User: What surface does the binder cover on this target, an immunity 63 family protein from Lactiplantibacillus?
Target: MYSERGTENTHNVTDNLFEITYWVISSITDTLAIAYMRAHISSNQTQRKVIFDQKLRLLSMVGENYKKAGEIEISEGLKTAPL
Starting binder: MSEESRRLLEELERILEEKPLDEAIIEVASRRIEFYRRRRRPSYVSSVESVKRQALKKVRELKALGDEDAVRQLKRLFLAFVRMLVPKEAEEAQ

The predicted pose of the binder on its target:
Amino acid sequence: MYSERGTENTHNVTDNLFEITYWVISSITDTLAIAYMRAHISSNQTQRKVIFDQKLRLLSMVGENYKKAGEIEISEGLKTAPL
Amino acid sequence: MSEESRRLLEELERILEEKPLDEAIIEVASRRIEFYRRRRRPSYVSSVESVKRQALKKVRELKALGDEDAVRQLKRLFLAFVRMLVPKEAEEAQ
Repeated sequence: MYSERGTENTHNVTDNLFEITYWVISSITDTLAIAYMRAHISSNQTQRKVIFDQKLRLLSMVGENYKKAGEIEISEGLKTAPL
Repeated sequence: MSEESRRLLEELERILEEKPLDEAIIEVASRRIEFYRRRRRPSYVSSVESVKRQALKKVRELKALGDEDAVRQLKRLFLAFVRMLVPKEAEEAQ
């Protein structure tokens, strides 16, 4: 029983489809961003920052909702593992 | 950008535009592997193989969900990727 989401069933269904799609897209974007970072490691930036910046650039090319979801994902990750 | 890098990029864009995404991922990887092996860059070859394997798995997952919009978005992602990363990799590999 999903009591905390029962009052927004339509939004939950839409959010679930986007969330599944987002995590698939995010997984591939991570791989591509790491490949990018390896090609550009001589920059003055840390590896994680280079990866995060590239991930957001790629997600923005997919769509603004993907960029926003990526910003949230990265922000949550930084709370537990700061740069 | 070198002529070799420009030719590679144009070929990869054509493949992605003209073929189904699963076939395009395989052929894009094949062309990139050939390019980087000739230049003795095994770390780039390994990266290409990893990207190919993960992308094909995800394409199959998206197709199983019946989410054609997600497949189109993944194609846009790959076009962005080849346009942004491949020229820089190809220049560094020369």

Model: It covers a largely hydrophobic helical surface, spanning target residues T21 to H40 and R57 to V62, mainly with its third and fourth helices. All structures and outcomes here are computed, and none is a laboratory measurement.

User: What does L74->S do?

Model: Predicted binding is reduced. In the binder's fourth helix, L74 lies against target I25 and I28, and with serine there is no reliable placement of the binder. A small polar side chain probably leaves those isoleucines poorly covered.

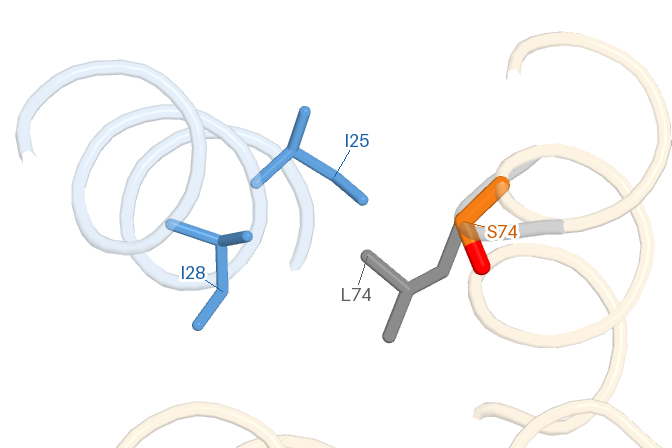
L74->S overlaid on the earlier pose, with the old side chain gray, the new one orange, and target I25 and I28 blue. Only one of the repeated predictions is pictured each time, with dashes for its possible hydrogen bonds; some don't hold up in repeat predictions, and the text doesn't count them.

User: And K88->L?

Model: It is a poorer predicted binder. K88, late in the fourth helix, rests against target H40, while the leucine variant has no dependable pose. This edge of the site may prefer a long side chain with a polar tip.

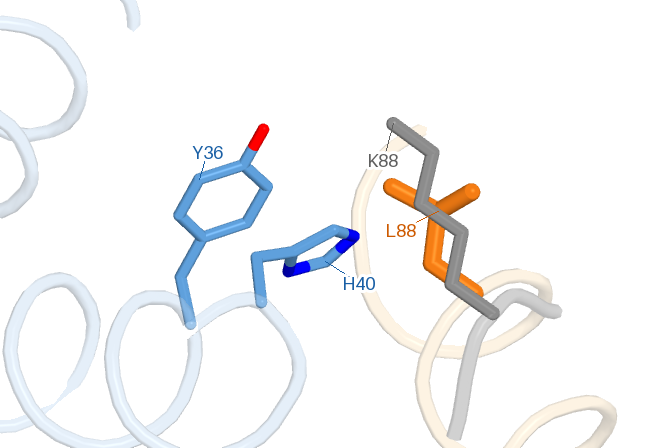
K88->L overlaid on the earlier pose, near target Y36 and H40.

User: How does L85->I fare?

Model: Predicted binding is improved, and this becomes the working design. Leucine touches target A35 and Y36, whereas isoleucine touches A35 and A39. Binder F78 also gains target L32, and binder F81 gains A35. Branching closer to the backbone may let the fourth helix settle more snugly.

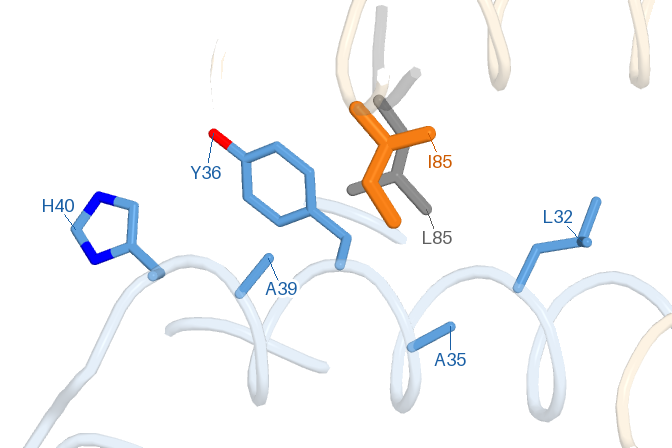
L85->I among target L32, A35, Y36, A39 and H40.

User: What about V51->M?

Model: It scores far below the working design in predicted binding. V51, in the third helix, meets target T31, but methionine leaves the binder's position uncertain. The longer side chain may be hard to accommodate.

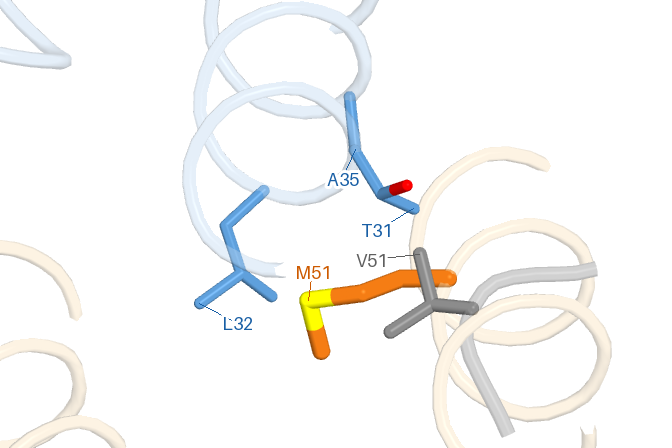
V51->M beside target T31, L32 and A35.

User: What happens with S50->F?

Model: The mutation is predicted to diminish binding sharply. Serine makes no lasting target contact from the third helix, and phenylalanine reaches target T31. However, binder Q54 loses its hydrogen bond to T31, and binder R76 loses its bond to the backbone of target M61. The ring apparently doesn't repay those losses in this design.

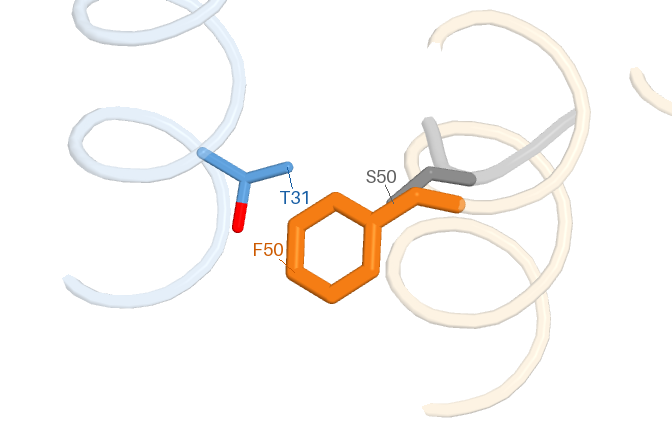
S50->F next to target T31.

User: And L77->A?

Model: Predicted binding is greatly reduced. From the middle of the fourth helix, L77 fits among target L32, L58 and V62. Alanine yields no trustworthy pose, probably because a methyl group cannot fill that hydrophobic space.

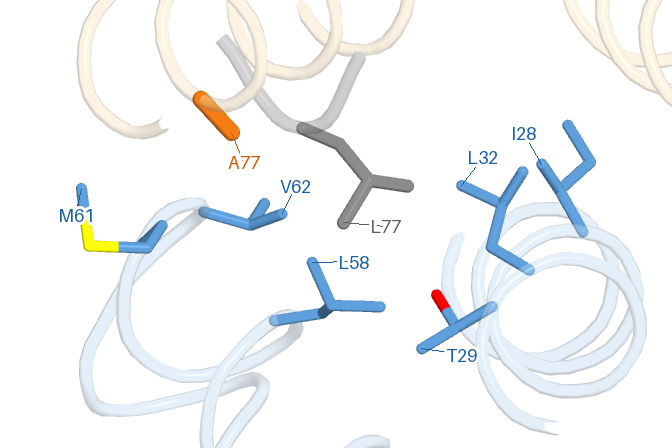
L77->A overlaid on the earlier pose, among target I28, L32, L58 and V62.

User: How about L62->M?

Model: This is a much poorer predicted binder. Binder L62, in the third helix, leans on target V24, and with methionine the complex is not convincingly modelled. Both side chains are hydrophobic, so leucine's branched shape may be what matters.

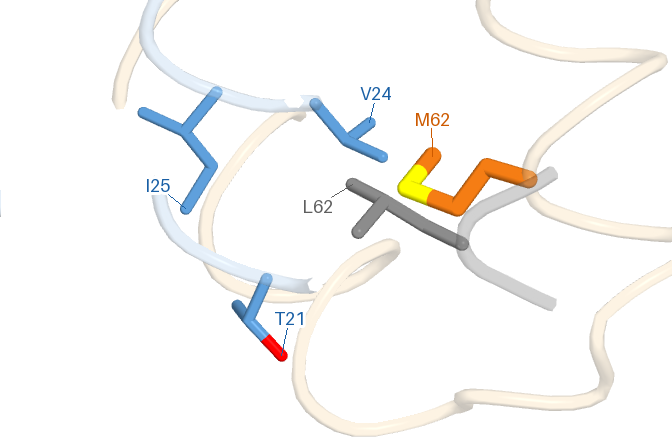
L62->M near target T21, V24 and I25.

User: What does F81->E do?

Model: It is predicted to boost binding greatly, and it joins L85->I in the working design. Phenylalanine, in the fourth helix, touches target L32 and A35, while glutamate touches L32 and L58. Binder Y44 gains target A39 and H40, and binder Q73 gains I25. Meanwhile, binder F78 loses target L32, I85 loses A39, and R76 loses its hydrogen bond to the M61 backbone.

A charged residue beside leucines is surprising, and no salt bridge appears to explain it. The benefit may come from the wider rearrangement.

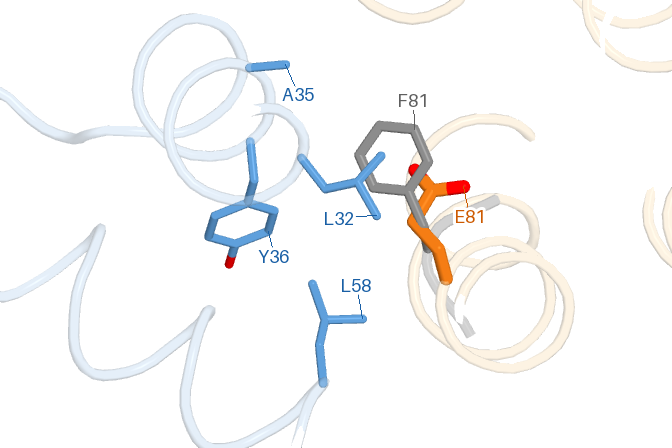
F81->E among target L32, A35, Y36 and L58.

User: What about V51->M in this new setting?

Model: Predicted binding is reduced. Valine now contacts target L32. Methionine keeps that and adds A35, while binder K58 gains contact and a hydrogen bond with target S27. These gains don't explain the outcome, though valine is preferred in both settings.

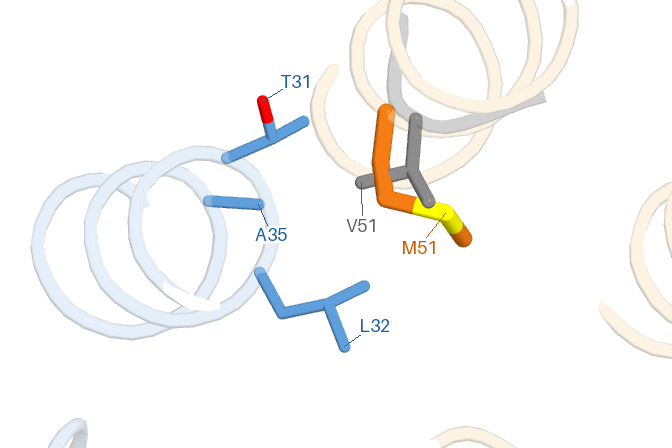
V51->M with target T31, L32 and A35.

User: And A80->T?

Model: It is a far poorer predicted binder. Both side chains touch target M61 from the fourth helix. With threonine, though, binder E81 and M84 lose target L58, and binder Y44 loses H40. The extra bulk plausibly holds the helix away from the surface.

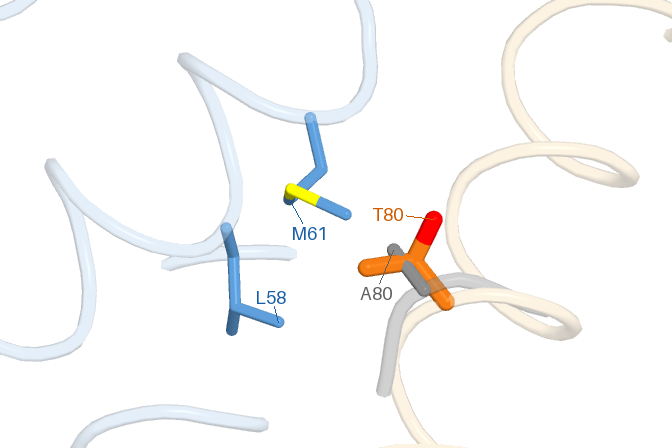
A80->T beside target L58 and M61.

User: How does Q54->L fare?

Model: Its predicted binding falls below the working design's. Binder Q54, in the third helix, both touches target T31 and hydrogen bonds to it. Leucine keeps the contact but has no amide to pair with the threonine hydroxyl, which may account for the drop.

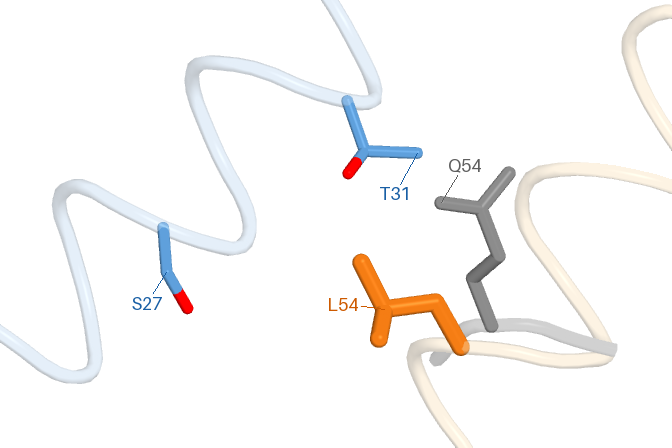
Q54->L near target S27 and T31.

User: What happens with E81->M?

Model: Predicted binding is strongly reduced. Methionine keeps target L32 but loses L58, and the binder shifts. Its Y44 leaves target A39 and H40, and its Q54 leaves T31. Glutamate outperforms both methionine and phenylalanine here, perhaps by supporting a pose that engages Y44.

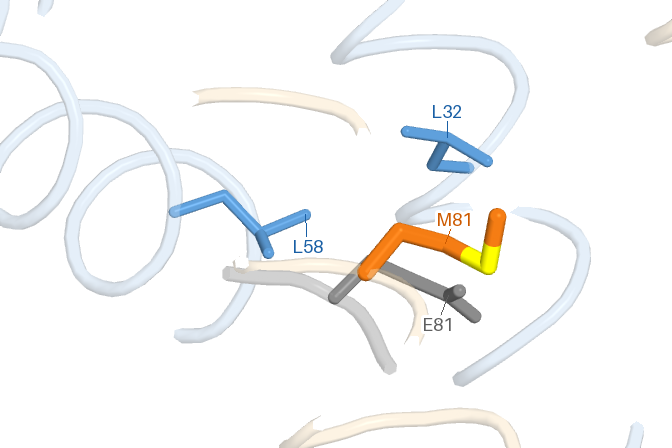
E81->M with target L32 and L58.

User: And K88->R?

Model: Predicted binding is essentially unchanged, so lysine stays. Arginine preserves the contact with target H40 and adds a hydrogen bond to Y36, without a clear benefit. Given the leucine result, a long, positively charged side chain seems to suit this spot.

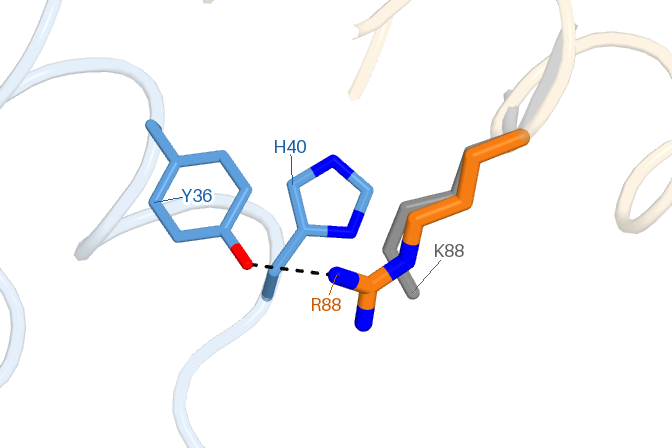
K88->R beside target Y36 and H40.

User: What about L77->G?

Model: This mutation is predicted to diminish binding severely. L77 now nestles among target I28, T29, L32 and V62, and glycine gives no credible pose. It removes the side chain altogether and may also loosen the helix.

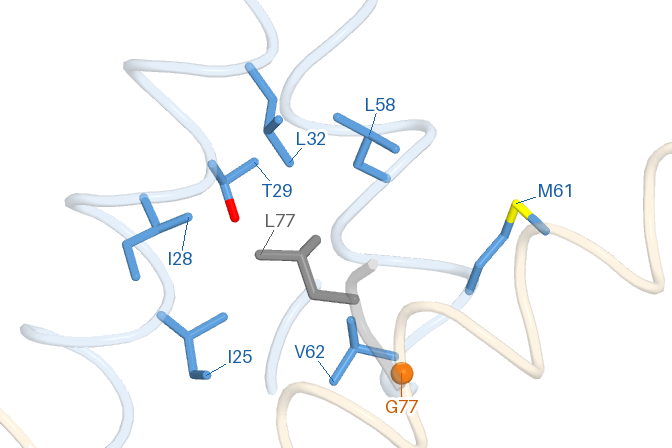
L77->G overlaid on the earlier pose, among target I28, T29, L32 and V62.

User: How does S50->F fare with E81 present?

Model: It is a better predicted binder, and F50 enters the working design. As before, the ring reaches target T31, where serine has no stable contact, and binder Q54 loses its hydrogen bond. This time, binder S47 gains a hydrogen bond to the backbone of target A35, and the R76 bond to M61 is already gone. That different balance may explain the reversal, which shows how a mutation's value depends on the rest of the design.

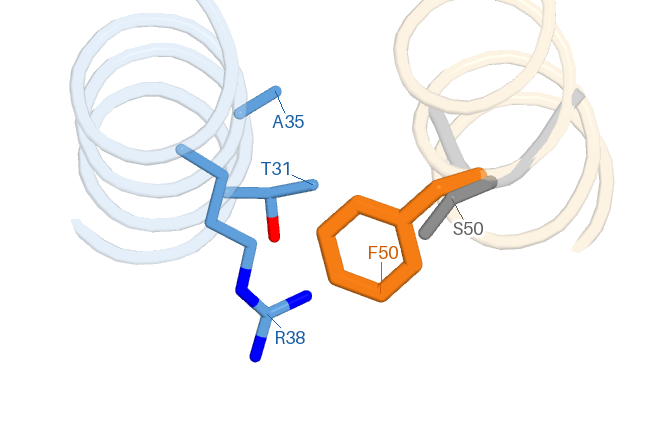
S50->F near target T31, A35 and R38.

User: And L77->T?

Model: Predicted binding is greatly reduced. Leucine's contacts with target I28, T29, L32 and V62 give way to an uncertain pose. Like alanine and glycine, threonine is probably too short for this pocket, and it brings a hydroxyl into oily surroundings.

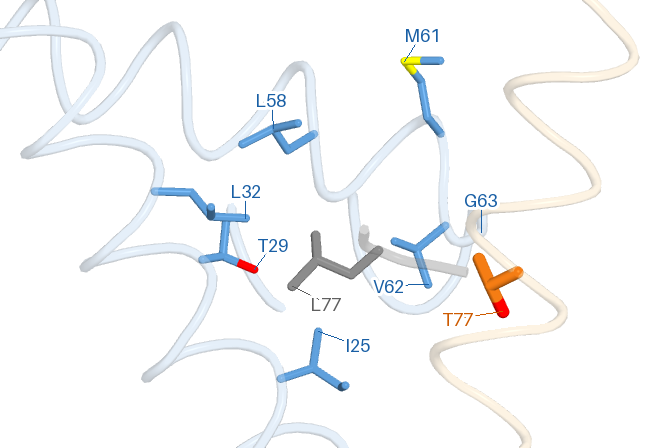
L77->T overlaid on the earlier pose, near target T29, L32, L58 and V62.

User: What does K58->F do?

Model: It makes a much poorer predicted binder. Binder K58, in the third helix, lies along target V24 and I28, whereas the phenylalanine variant finds no convincing placement. Lysine's flexible carbon chain can cover hydrophobic residues while its charge stays in water, and a rigid ring may not fit the same space.

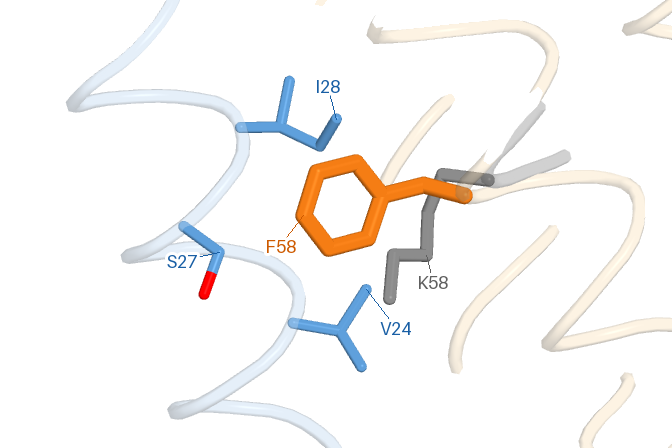
K58->F beside target V24, S27 and I28.

User: How about I85->A?

Model: It scores below the working design in predicted binding. Isoleucine now rests against target Y36, but alanine keeps no regular target contact, and binder S47 loses its hydrogen bond to the A35 backbone. A methyl group seems too short to steady this end of the interface.

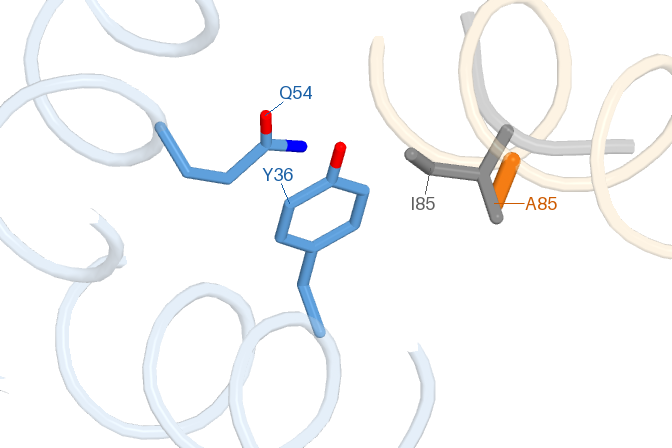
I85->A with target Y36 and Q54.

User: And L74->Y?

Model: Predicted binding is sharply reduced. Tyrosine keeps target I28 but loses I25, and the binder moves. Binder L77 gains target L58 and M61, and R76 hydrogen bonds to the M61 backbone. However, binder Y44 loses target A39 and H40, and S47 loses its bond to A35. Together with serine, this suggests the position needs a medium-sized hydrophobic side chain.

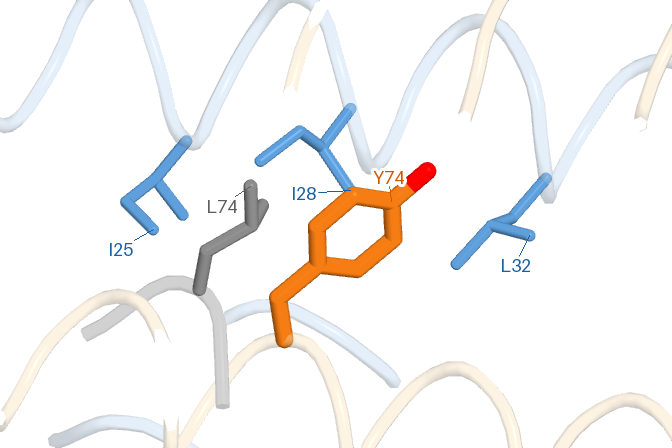
L74->Y among target I25, I28 and L32.

User: Which design is best overall?

Model: The one carrying S50->F/F81->E/L85->I. It is a far better predicted binder than the start, and its interface is modelled with confidence.
Final binder: MSEESRRLLEELERILEEKPLDEAIIEVASRRIEFYRRRRRPSYVSSVEFVKRQALKKVRELKALGDEDAVRQLKRLFLAEVRMIVPKEAEEAQ

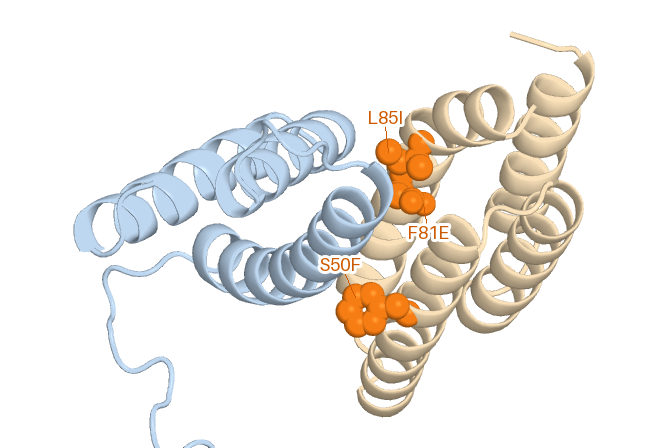
The whole final complex, with the target pale blue, the binder pale orange and the side chains that differ from the start as orange spheres.

User: What does this target want from a binder?

Model: The predictions favor a closely fitted hydrophobic center, with binder L74 against target I25 and I28, and binder L77 among I28, T29, L32 and V62. Around it, they favor compact side chains at binder V51 and A80, facing target L32 and M61, and branched hydrophobic ones at binder L62 and I85, facing V24 and Y36.

Polar side chains matter too. The predictions prefer glutamate at binder position 81, glutamine at 54, lysine at 58, and lysine or arginine at 88. Phenylalanine at 50 helps over target T31, but only in the design that already has E81.

They disfavor shrinking binder positions 74, 77 or 85, enlarging 51, 74 or 80, and the hydrophobic replacements tried at 54, 58, 81 and 88. An added contact is no guarantee of better predicted binding, so each mutation is best judged by its effect on the whole interface.